The target is a Sel1 repeat-containing protein from Heliophilum fasciatum, or possibly one domain of it, and the binder is a 63-residue minibinder.

Target sequence: MRCRDEKHMILNYELEQLYRMYEHESNLAKIAEAYFLAANMGNATAQFHLALLYAYGIGVVQNNAKAEEWYRKAALQGHADAQHHLVILLTEKELQKSSEGLQRD

Starting design: MSKSPAPSPAAALSLAELDRLLDKLDPFLDRIIAGDGDEPLEEVDPSVMEVVEQVVELVEVLQ

Here is the predicted structure of the unmutated complex.
């Protein structure tokens, strides 16, 4: 049956695409785990990159509060890119407080 | 046997090795972030995943 053979080829292609998507997401999660372990060992560059993973939701659920926490840890160790990102985040928070009528203290 | 959280000379060398392994991962991550999702199925190179496993194993030894 030619339709049956063609249908099997289409299903196999779709299944292969699903496996590729699953494997890709699984690999991103493993990369995030490696950065998490290294960041907890105190590696400043890993702390910065873990913050980026949280900021962009790569391998982890996106979370700006966790991104800020990890930027702050890296920034305290003198990591320049983390210091830059932390300043941006703090400035945005202060601007948001001013537009909402909150006093800046 | 209790494990010391403070770095010893051997731990300091292992932390440097950890840094070298991360230097191999960082460029891949930077490309994903810079790509902004224009290539949603960018394949993870098997060599990157091999480095990931080396990082995990190194940290387990250090703990």
């Amino acid at each position: 049956m030619r339709c049956r053979d063609e249908k099997h080829m289409i299903l196999n292609y779709e299944l292969e695409q699903l496996y590729r998507m699953y494997e890709h997401e699984s690999n991103l999660a493993k990369i995030a785990e490696a950065y998490f372990l290294a960041a907890n060992m105190g590696n400043a560059t890993a702390q910065f990159h873990l913050a980026l993973l949280y900021a962009y939701g790569i391998g982890v659920v996106q979370n700006n509060a966790k991104a800020e926490e990890w930027y702050r840890k890296a920034a305290l160790q003198g990591h320049a890119d983390a210091q830059h990102h932390l300043v941006i985040l703090l400035t945005e928070k202060e601007l948001q407080k001013s537009s909402e009528g909150l006093q800046r203290d | 046997m209790s494990k010391s959280p403070a770095p010893s000379p051997a731990a300091a060398l292992s932390l440097a090795e950890l840094d070298r392994l991360l230097d191999k991962l960082d460029p891949f991550l930077d490309r994903i972030i810079a790509g902004d999702g224009d290539e949603p199925l960018e394949e993870v190179d098997p060599s990157v995943m091999e480095v990931v496993e080396q990082v995990v194993e190194l940290v387990e030894v250090l703990q």

The binder lays two helices against a mostly helical surface. Its first helix runs past target Asn43, Tyr35, His49 and Ile58, while its second covers target Lys30, Ile31, Ala34, Leu37 and Met41. The loop between them reaches target Met21, His24 and Asn27.

All structures here are predictions, and every verdict on binding is computed from their interfaces, not measured. Each mutant is compared with the template, the best design up to that point. Mutations always refer to the binder.

## Mutant 1

Binder Asp19, in the first helix, hydrogen-bonds to target Asn43, and loop residue Glu42 makes a backbone hydrogen bond with target His24. What do D19S and E42R do?

Result: The model makes this mutant less likely to bind. Serine keeps the Asn43 bond, but arginine finds no steady partner. The binder shifts, loosening the first helix from target Tyr35 and Ala38, which may outweigh new packing by the second.

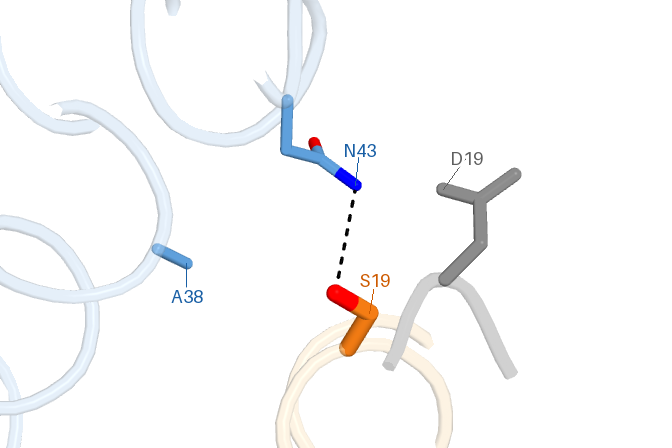
D19S beside target Ala38 and Asn43, with the old side chain gray, the new one orange and target residues blue. These views use one predicted model apiece and draw its polar contacts as dashes; the text follows the consensus of the predictions, so the two can differ.

## Mutant 2

Binder Glu39, in the loop, has no steady target contact, while Val55, in the second helix, rests on target Ala34. How does E39P with V55I fare?

Result: Binding is predicted to be more likely, and both mutations enter the template. Isoleucine still meets Ala34, proline has no steady contact, and the loop gives up its hold on target Met21 and its bond to His24. A fuller fit over the small alanine or a stiffer loop could be responsible.

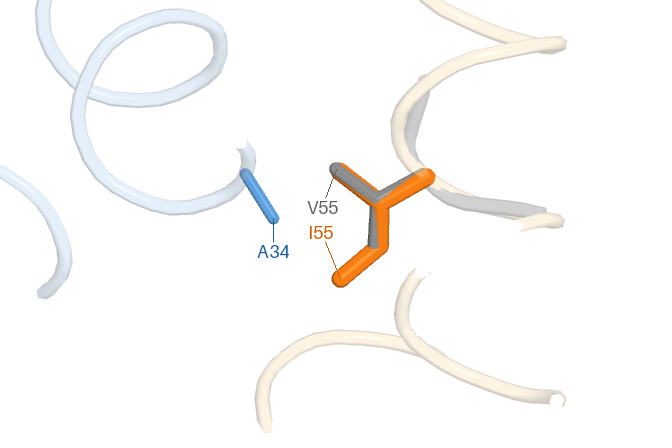
V55I next to target Ala34.

## Mutant 3

Binder Leu29, in the first helix, sits against target Tyr35, His49 and Leu53, and Val56, in the second, touches target Leu37. What follows from L29K and V56I?

Result: This mutant is much less likely to bind, by the model, which cannot place it reliably. A charged lysine in a largely nonpolar pocket is the likelier cause, though V56I is not tested alone.

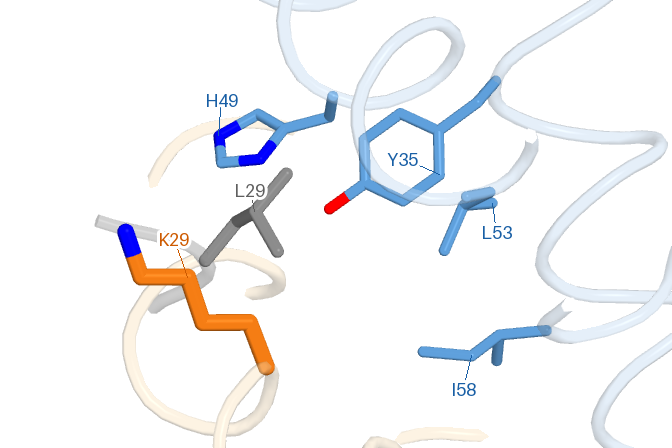
L29K among target Tyr35, His49, Leu53 and Ile58.

## Mutant 4

In the binder's first helix, Leu22 nestles among target Tyr35, Ala38, Asn43 and Ala46, and Leu25 lies against target Ile31 and Tyr35. What happens with L22I and L25E?

Result: The predicted chance of binding falls sharply, and no dependable pose emerges. Glutamate brings charge to a hydrophobic patch, and isoleucine branches closer to the backbone than leucine, so either could spoil the fit.

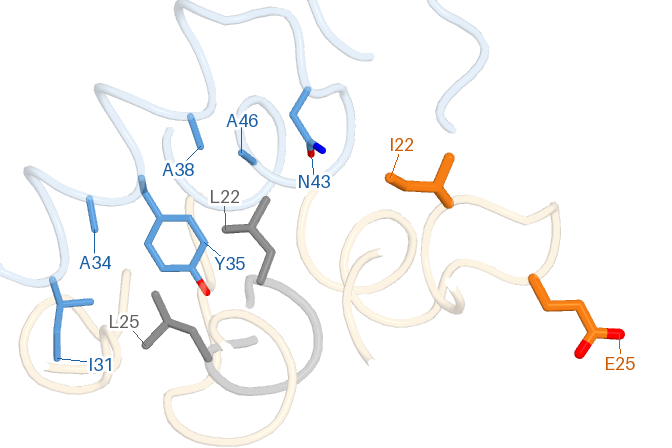
L22I and L25E laid onto the template's pose, with target Ile31, Tyr35 and Ala38.

## Mutant 5

Binder Leu29 fills the pocket at target Tyr35, His49 and Leu53, while Val48, in the second helix, only grazes target Ile31. How do L29F and V48S compare?

Result: The model finds binding far less likely. Phenylalanine keeps leucine's partners and adds target Leu52, and serine brushes target Tyr22, but the binder adopts a different pose. The ring may be too bulky for the original arrangement.

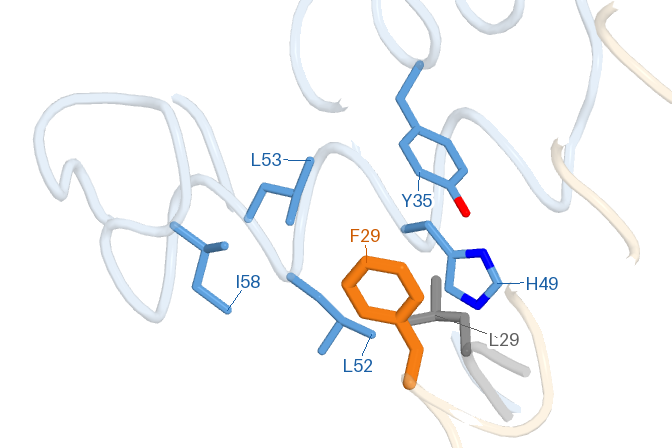
L29F with target Tyr35, His49, Leu52 and Leu53.

## Mutant 6

In the first helix, binder Asp26 hydrogen-bonds to target Tyr35, including through the backbone, and leans on target His49. Binder Phe28 covers target Ile31. What is the effect of D26V and F28Q?

Result: The mutant is less likely to bind in the prediction. Valine touches His49 but loses the Tyr35 bonds, glutamine has no steady contact, and binder Asp30 drops its bond to His49. Both polar anchoring and nonpolar cover appear to suffer.

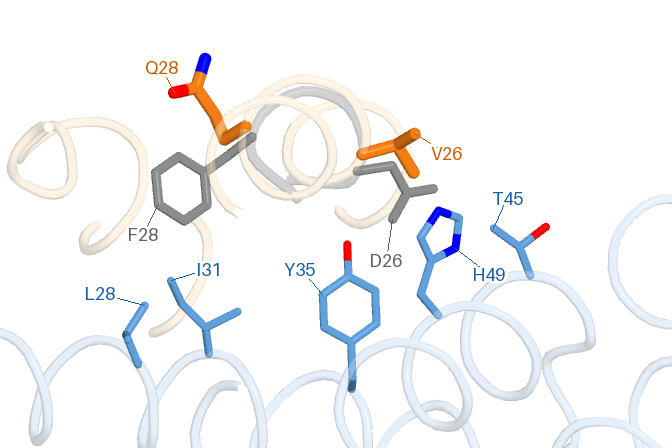
D26V and F28Q near target Ile31, Tyr35 and His49.

## Mutant 7

In the binder's loop, Glu42 now just brushes target His24, and Val44 lies on target Asn27 and Ile31. Where do E42L and V44Y leave the design?

Result: It becomes less likely to bind, by the model. Leucine settles against His24, but tyrosine leaves valine's partners and merely skims target Arg20. Valine's spot may be too tight for a ring.

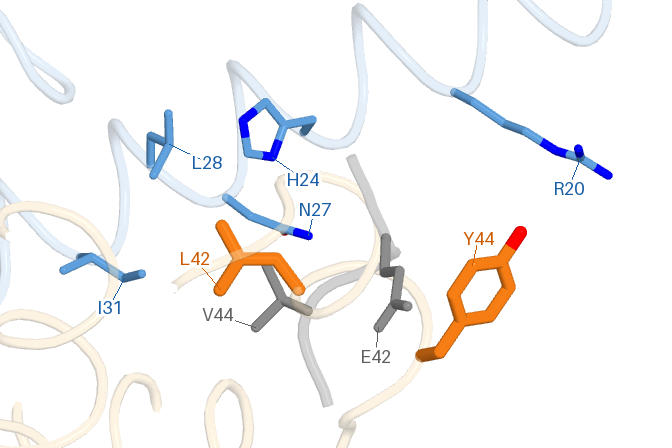
V44Y and E42L near target Arg20, His24, Asn27 and Ile31, with the old binder laid onto the new pose.

## Mutant 8

Binder Phe28 rests on target Ile31, and Asp30, also in the first helix, hydrogen-bonds to target His49. What comes of F28L and D30E?

Result: The modelled likelihood of binding drops. Glutamate preserves the His49 bond, but leucine hardly reaches Ile31, and binder Val44 loses that residue too. Thinner cover over Ile31 is a plausible cause.

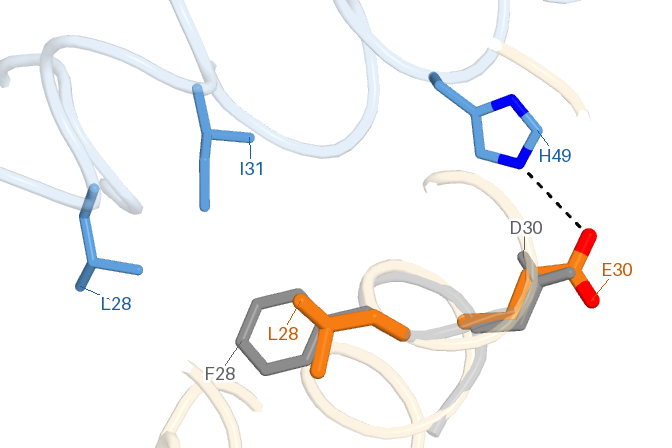
D30E and F28L with target Leu28, Ile31 and His49.

## Mutant 9

Binder Ile33, late in the first helix, meets target Leu52 and Tyr56, and Ile55 meets target Ala34. How does the model judge I33V with I55L?

Result: It rates binding much less likely. Both residues keep their partners, although binder Leu18 slips off target Met41. The contacts do not explain so large a fall.

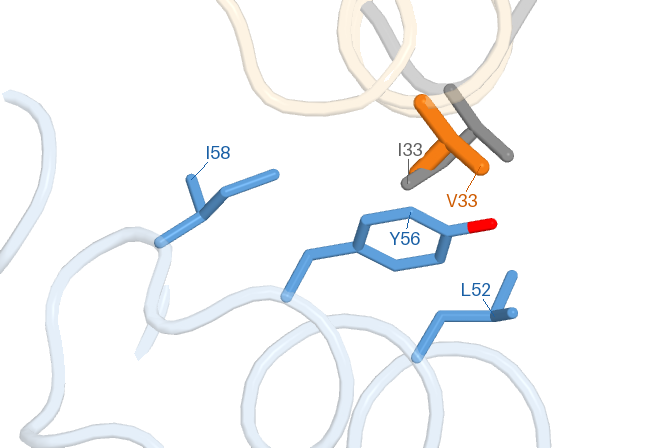
I33V beside target Leu52, Tyr56 and Ile58.

## Mutant 10

Binder Leu22 occupies the hollow at target Tyr35, Ala38, Asn43 and Ala46, and Val48 lightly touches target Ile31. What do L22E and V48A bring?

Result: Binding becomes far less likely, by the model, and the binder's placement is uncertain. Burying a carboxylate against alanines is probably costly, though the smaller side chain at binder position 48 may contribute.

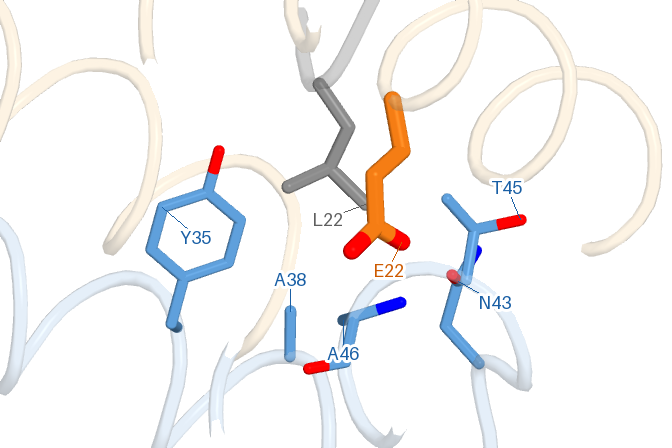
L22E laid onto the template's pose, among target Tyr35, Ala38, Asn43 and Ala46.

## Mutant 11

Binder Ile32, in the first helix, touches target Ile58, while loop residue Leu41 has no steady target partner. What happens with I32M and L41E?

Result: The prediction is a design less likely to bind. Methionine reaches target Leu28 as well as Ile58, and glutamate stays unengaged. Binder Asp26 loses its backbone bond with target Tyr35, suggesting a small disturbance of the first helix.

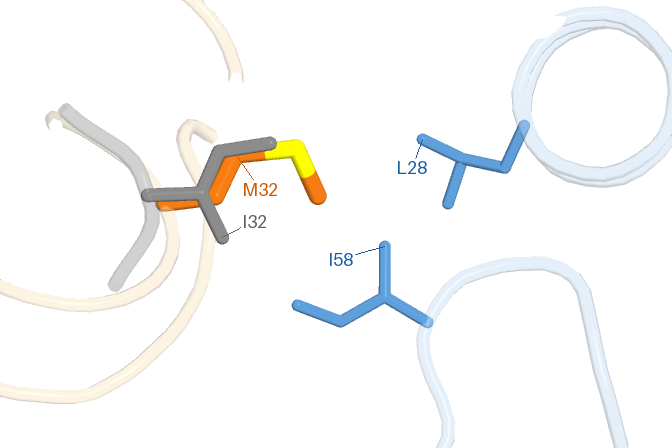
I32M with target Leu28 and Ile58.

## Mutant 12

Binder Asp30 bonds to target His49, and Ile33 lies against target Leu52 and Tyr56. How does D30E fare alongside I33F?

Result: The pair leaves the design less likely to bind, by the model. Phenylalanine adds target Ile58, but glutamate loses His49, and binder Asp26 loses both His49 and its backbone bond with target Tyr35. Since D30E kept its bond in mutant 8, the ring may be displacing the helix.

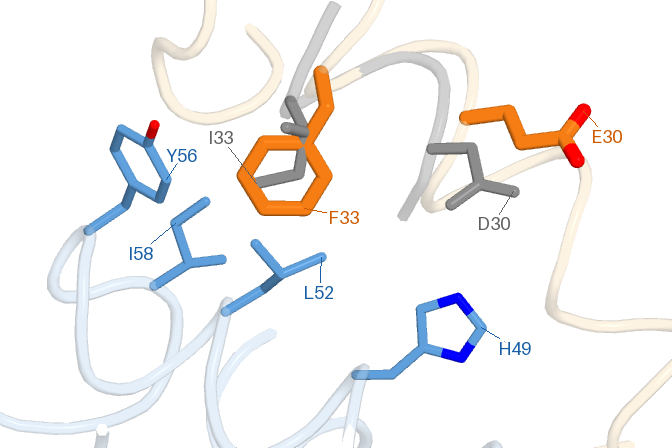
I33F and D30E near target His49, Leu52, Tyr56 and Ile58.

## Mutant 13

Binder Asp19 hydrogen-bonds to target Asn43, and Glu42 skims target His24. What results from D19M and E42D?

Result: Predicted binding is much less likely. Methionine trades the hydrogen bond for packing on target Ala38, Met41 and Asn43, aspartate has no steady contact, and the pose changes. The long nonpolar chain may favor a poorer orientation.

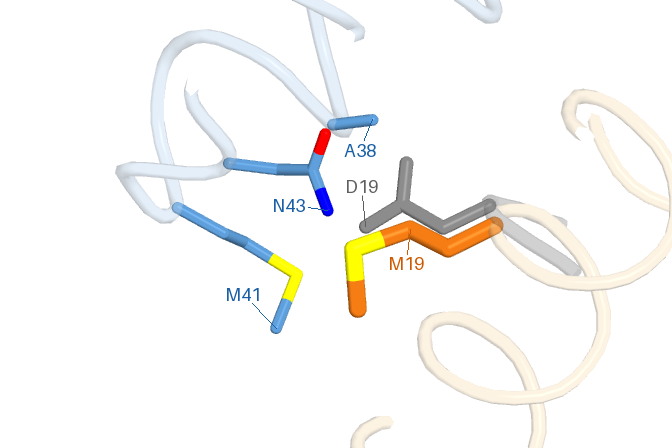
D19M near target Ala38, Met41 and Asn43, with the old binder laid onto the new pose.

## Mutant 14

Binder Ile33 contacts target Leu52 and Tyr56, while Glu43, in the loop, scarcely meets target His24. What do I33M and E43K do?

Result: By the model, this mutant is less likely to bind. Methionine adds target Leu53 and Ile58, and lysine grazes target Glu23. The contacts offer no clear cause, though flexible methionine may cost more to fix in place than isoleucine.

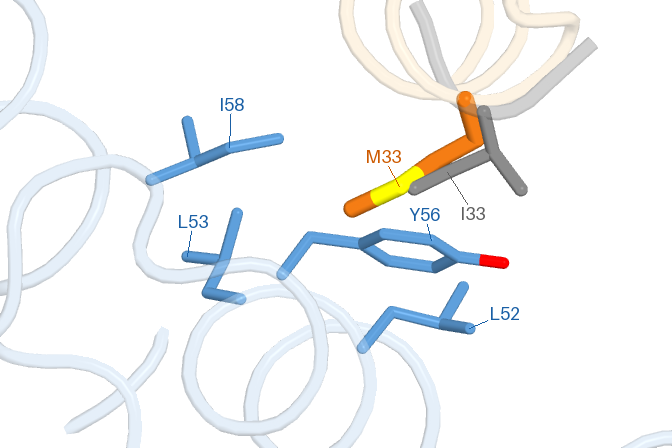
I33M among target Leu52, Leu53, Tyr56 and Ile58.

## Mutant 15

Binder Phe28 lies on target Ile31, and Met49, in the second helix, spans target Asn27, Lys30 and Ile31. How do F28V and M49I turn out?

Result: The computed chance of binding is far lower. Valine only brushes Ile31, and isoleucine keeps Asn27 and Lys30 but loses Ile31. These shorter side chains probably leave that hydrophobic residue poorly covered.

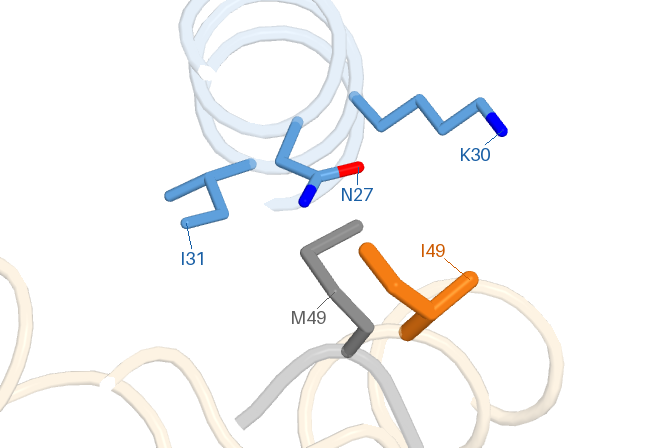
M49I beside target Asn27, Lys30 and Ile31.

## Mutant 16

Binder Leu22 and Leu29 flank target Tyr35, the former by target Ala38, Asn43 and Ala46, the latter by target His49 and Leu53. What is the verdict on L22F with L29E?

Result: The model considers it much less likely to bind. Phenylalanine swaps Asn43 for target Thr45. Glutamate hydrogen-bonds to His49 but abandons Tyr35 and Leu53, and binder Asp26 loses its hold on Tyr35 and His49. The new bond seems poor compensation for this disruption.

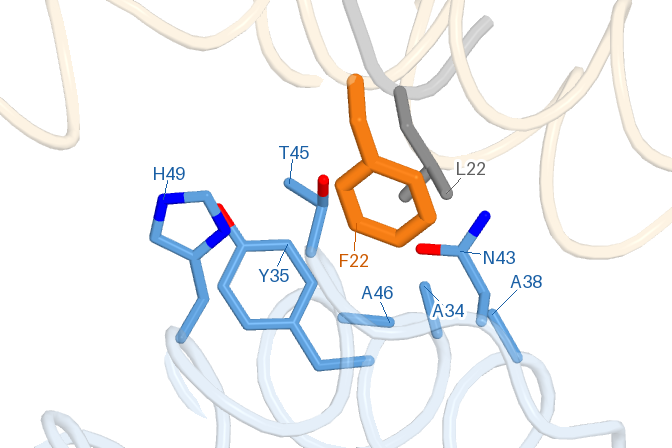
L22F with target Tyr35, Ala38, Asn43, Thr45 and Ala46.

## Mutant 17

In the first helix, binder Asp23 has no steady target contact, and Leu29 meets target Tyr35, His49 and Leu53. What follows from D23A and L29V?

Result: This mutant is more likely to bind, by the model, and becomes the template. Valine keeps leucine's partners, and alanine makes no steady contact. Binder Phe28 and Pro39 now reach target Leu28, though binder Leu18 leaves target Met41. Valine may allow closer seating, or alanine may steady the helix; the pairing cannot separate these effects.

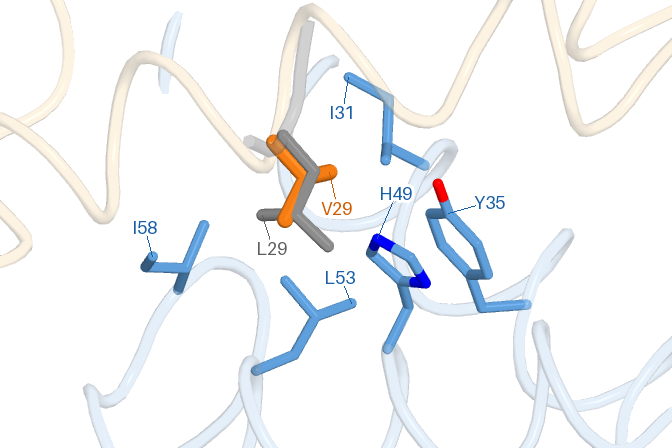
L29V among target Tyr35, His49 and Leu53.

## Mutant 18

Neither binder Ser2, in the N-terminal tail, nor Glu53, in the second helix, steadily touches the target. What do S2P and E53D do?

Result: The design is about as likely to bind as before, by the model, so the template stays. Neither new residue engages the target, which probably explains the similar outcome.

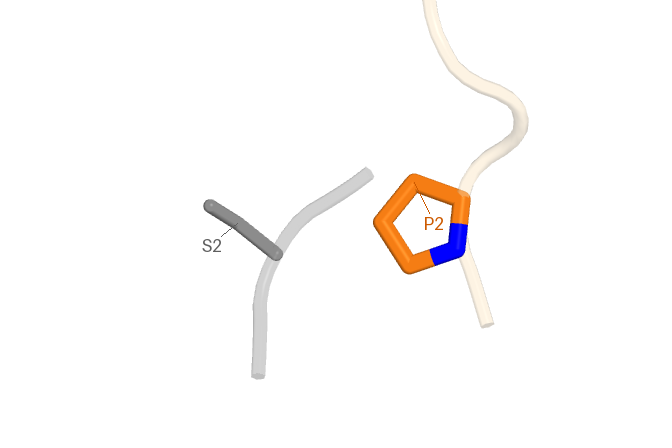
S2P with the old binder laid onto the new pose and no target residue close enough to draw.

## The final design

The best design overall is mutant 17, carrying D23A, L29V, E39P and V55I. Its interface is confidently predicted, and the model finds it more likely to bind than the starting design.

Final sequence: MSKSPAPSPAAALSLAELDRLLAKLDPFVDRIIAGDGDPPLEEVDPSVMEVVEQIVELVEVLQ

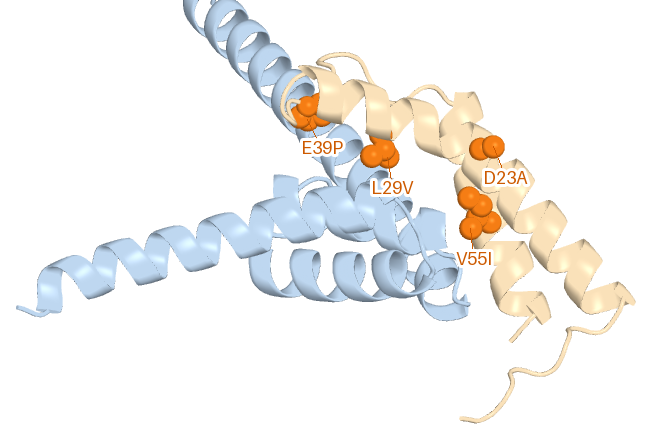
The final complex, with the target pale blue, the binder pale orange and side chains that differ from the start as orange spheres.

## What the target wants

Because the mutations come in pairs, preferences at single positions are inferences. The predictions favor aliphatic side chains around target Tyr35: leucine at binder positions 22 and 25, and valine or leucine at 29. Aspartates at binder positions 19, 26 and 30 supply hydrogen bonds to target Asn43, Tyr35 and His49, respectively.

Target Ile31 appears to need the reach of binder Phe28 and Met49, with compact Val44 nearby. Isoleucines at binder positions 32 and 33 suit the patch at target Leu52, Tyr56 and Ile58. Along the second helix, binder Ile55, Val56, Val59 and Leu62 cover target Ala34, Leu37 and Met41.

The predictions argue against charge at binder positions 22, 25 and 29, rings at 22, 29, 33 and 44, and smaller side chains at 28. They also disfavor gaining contacts at the expense of the original pose or the hydrogen bonds to target Tyr35.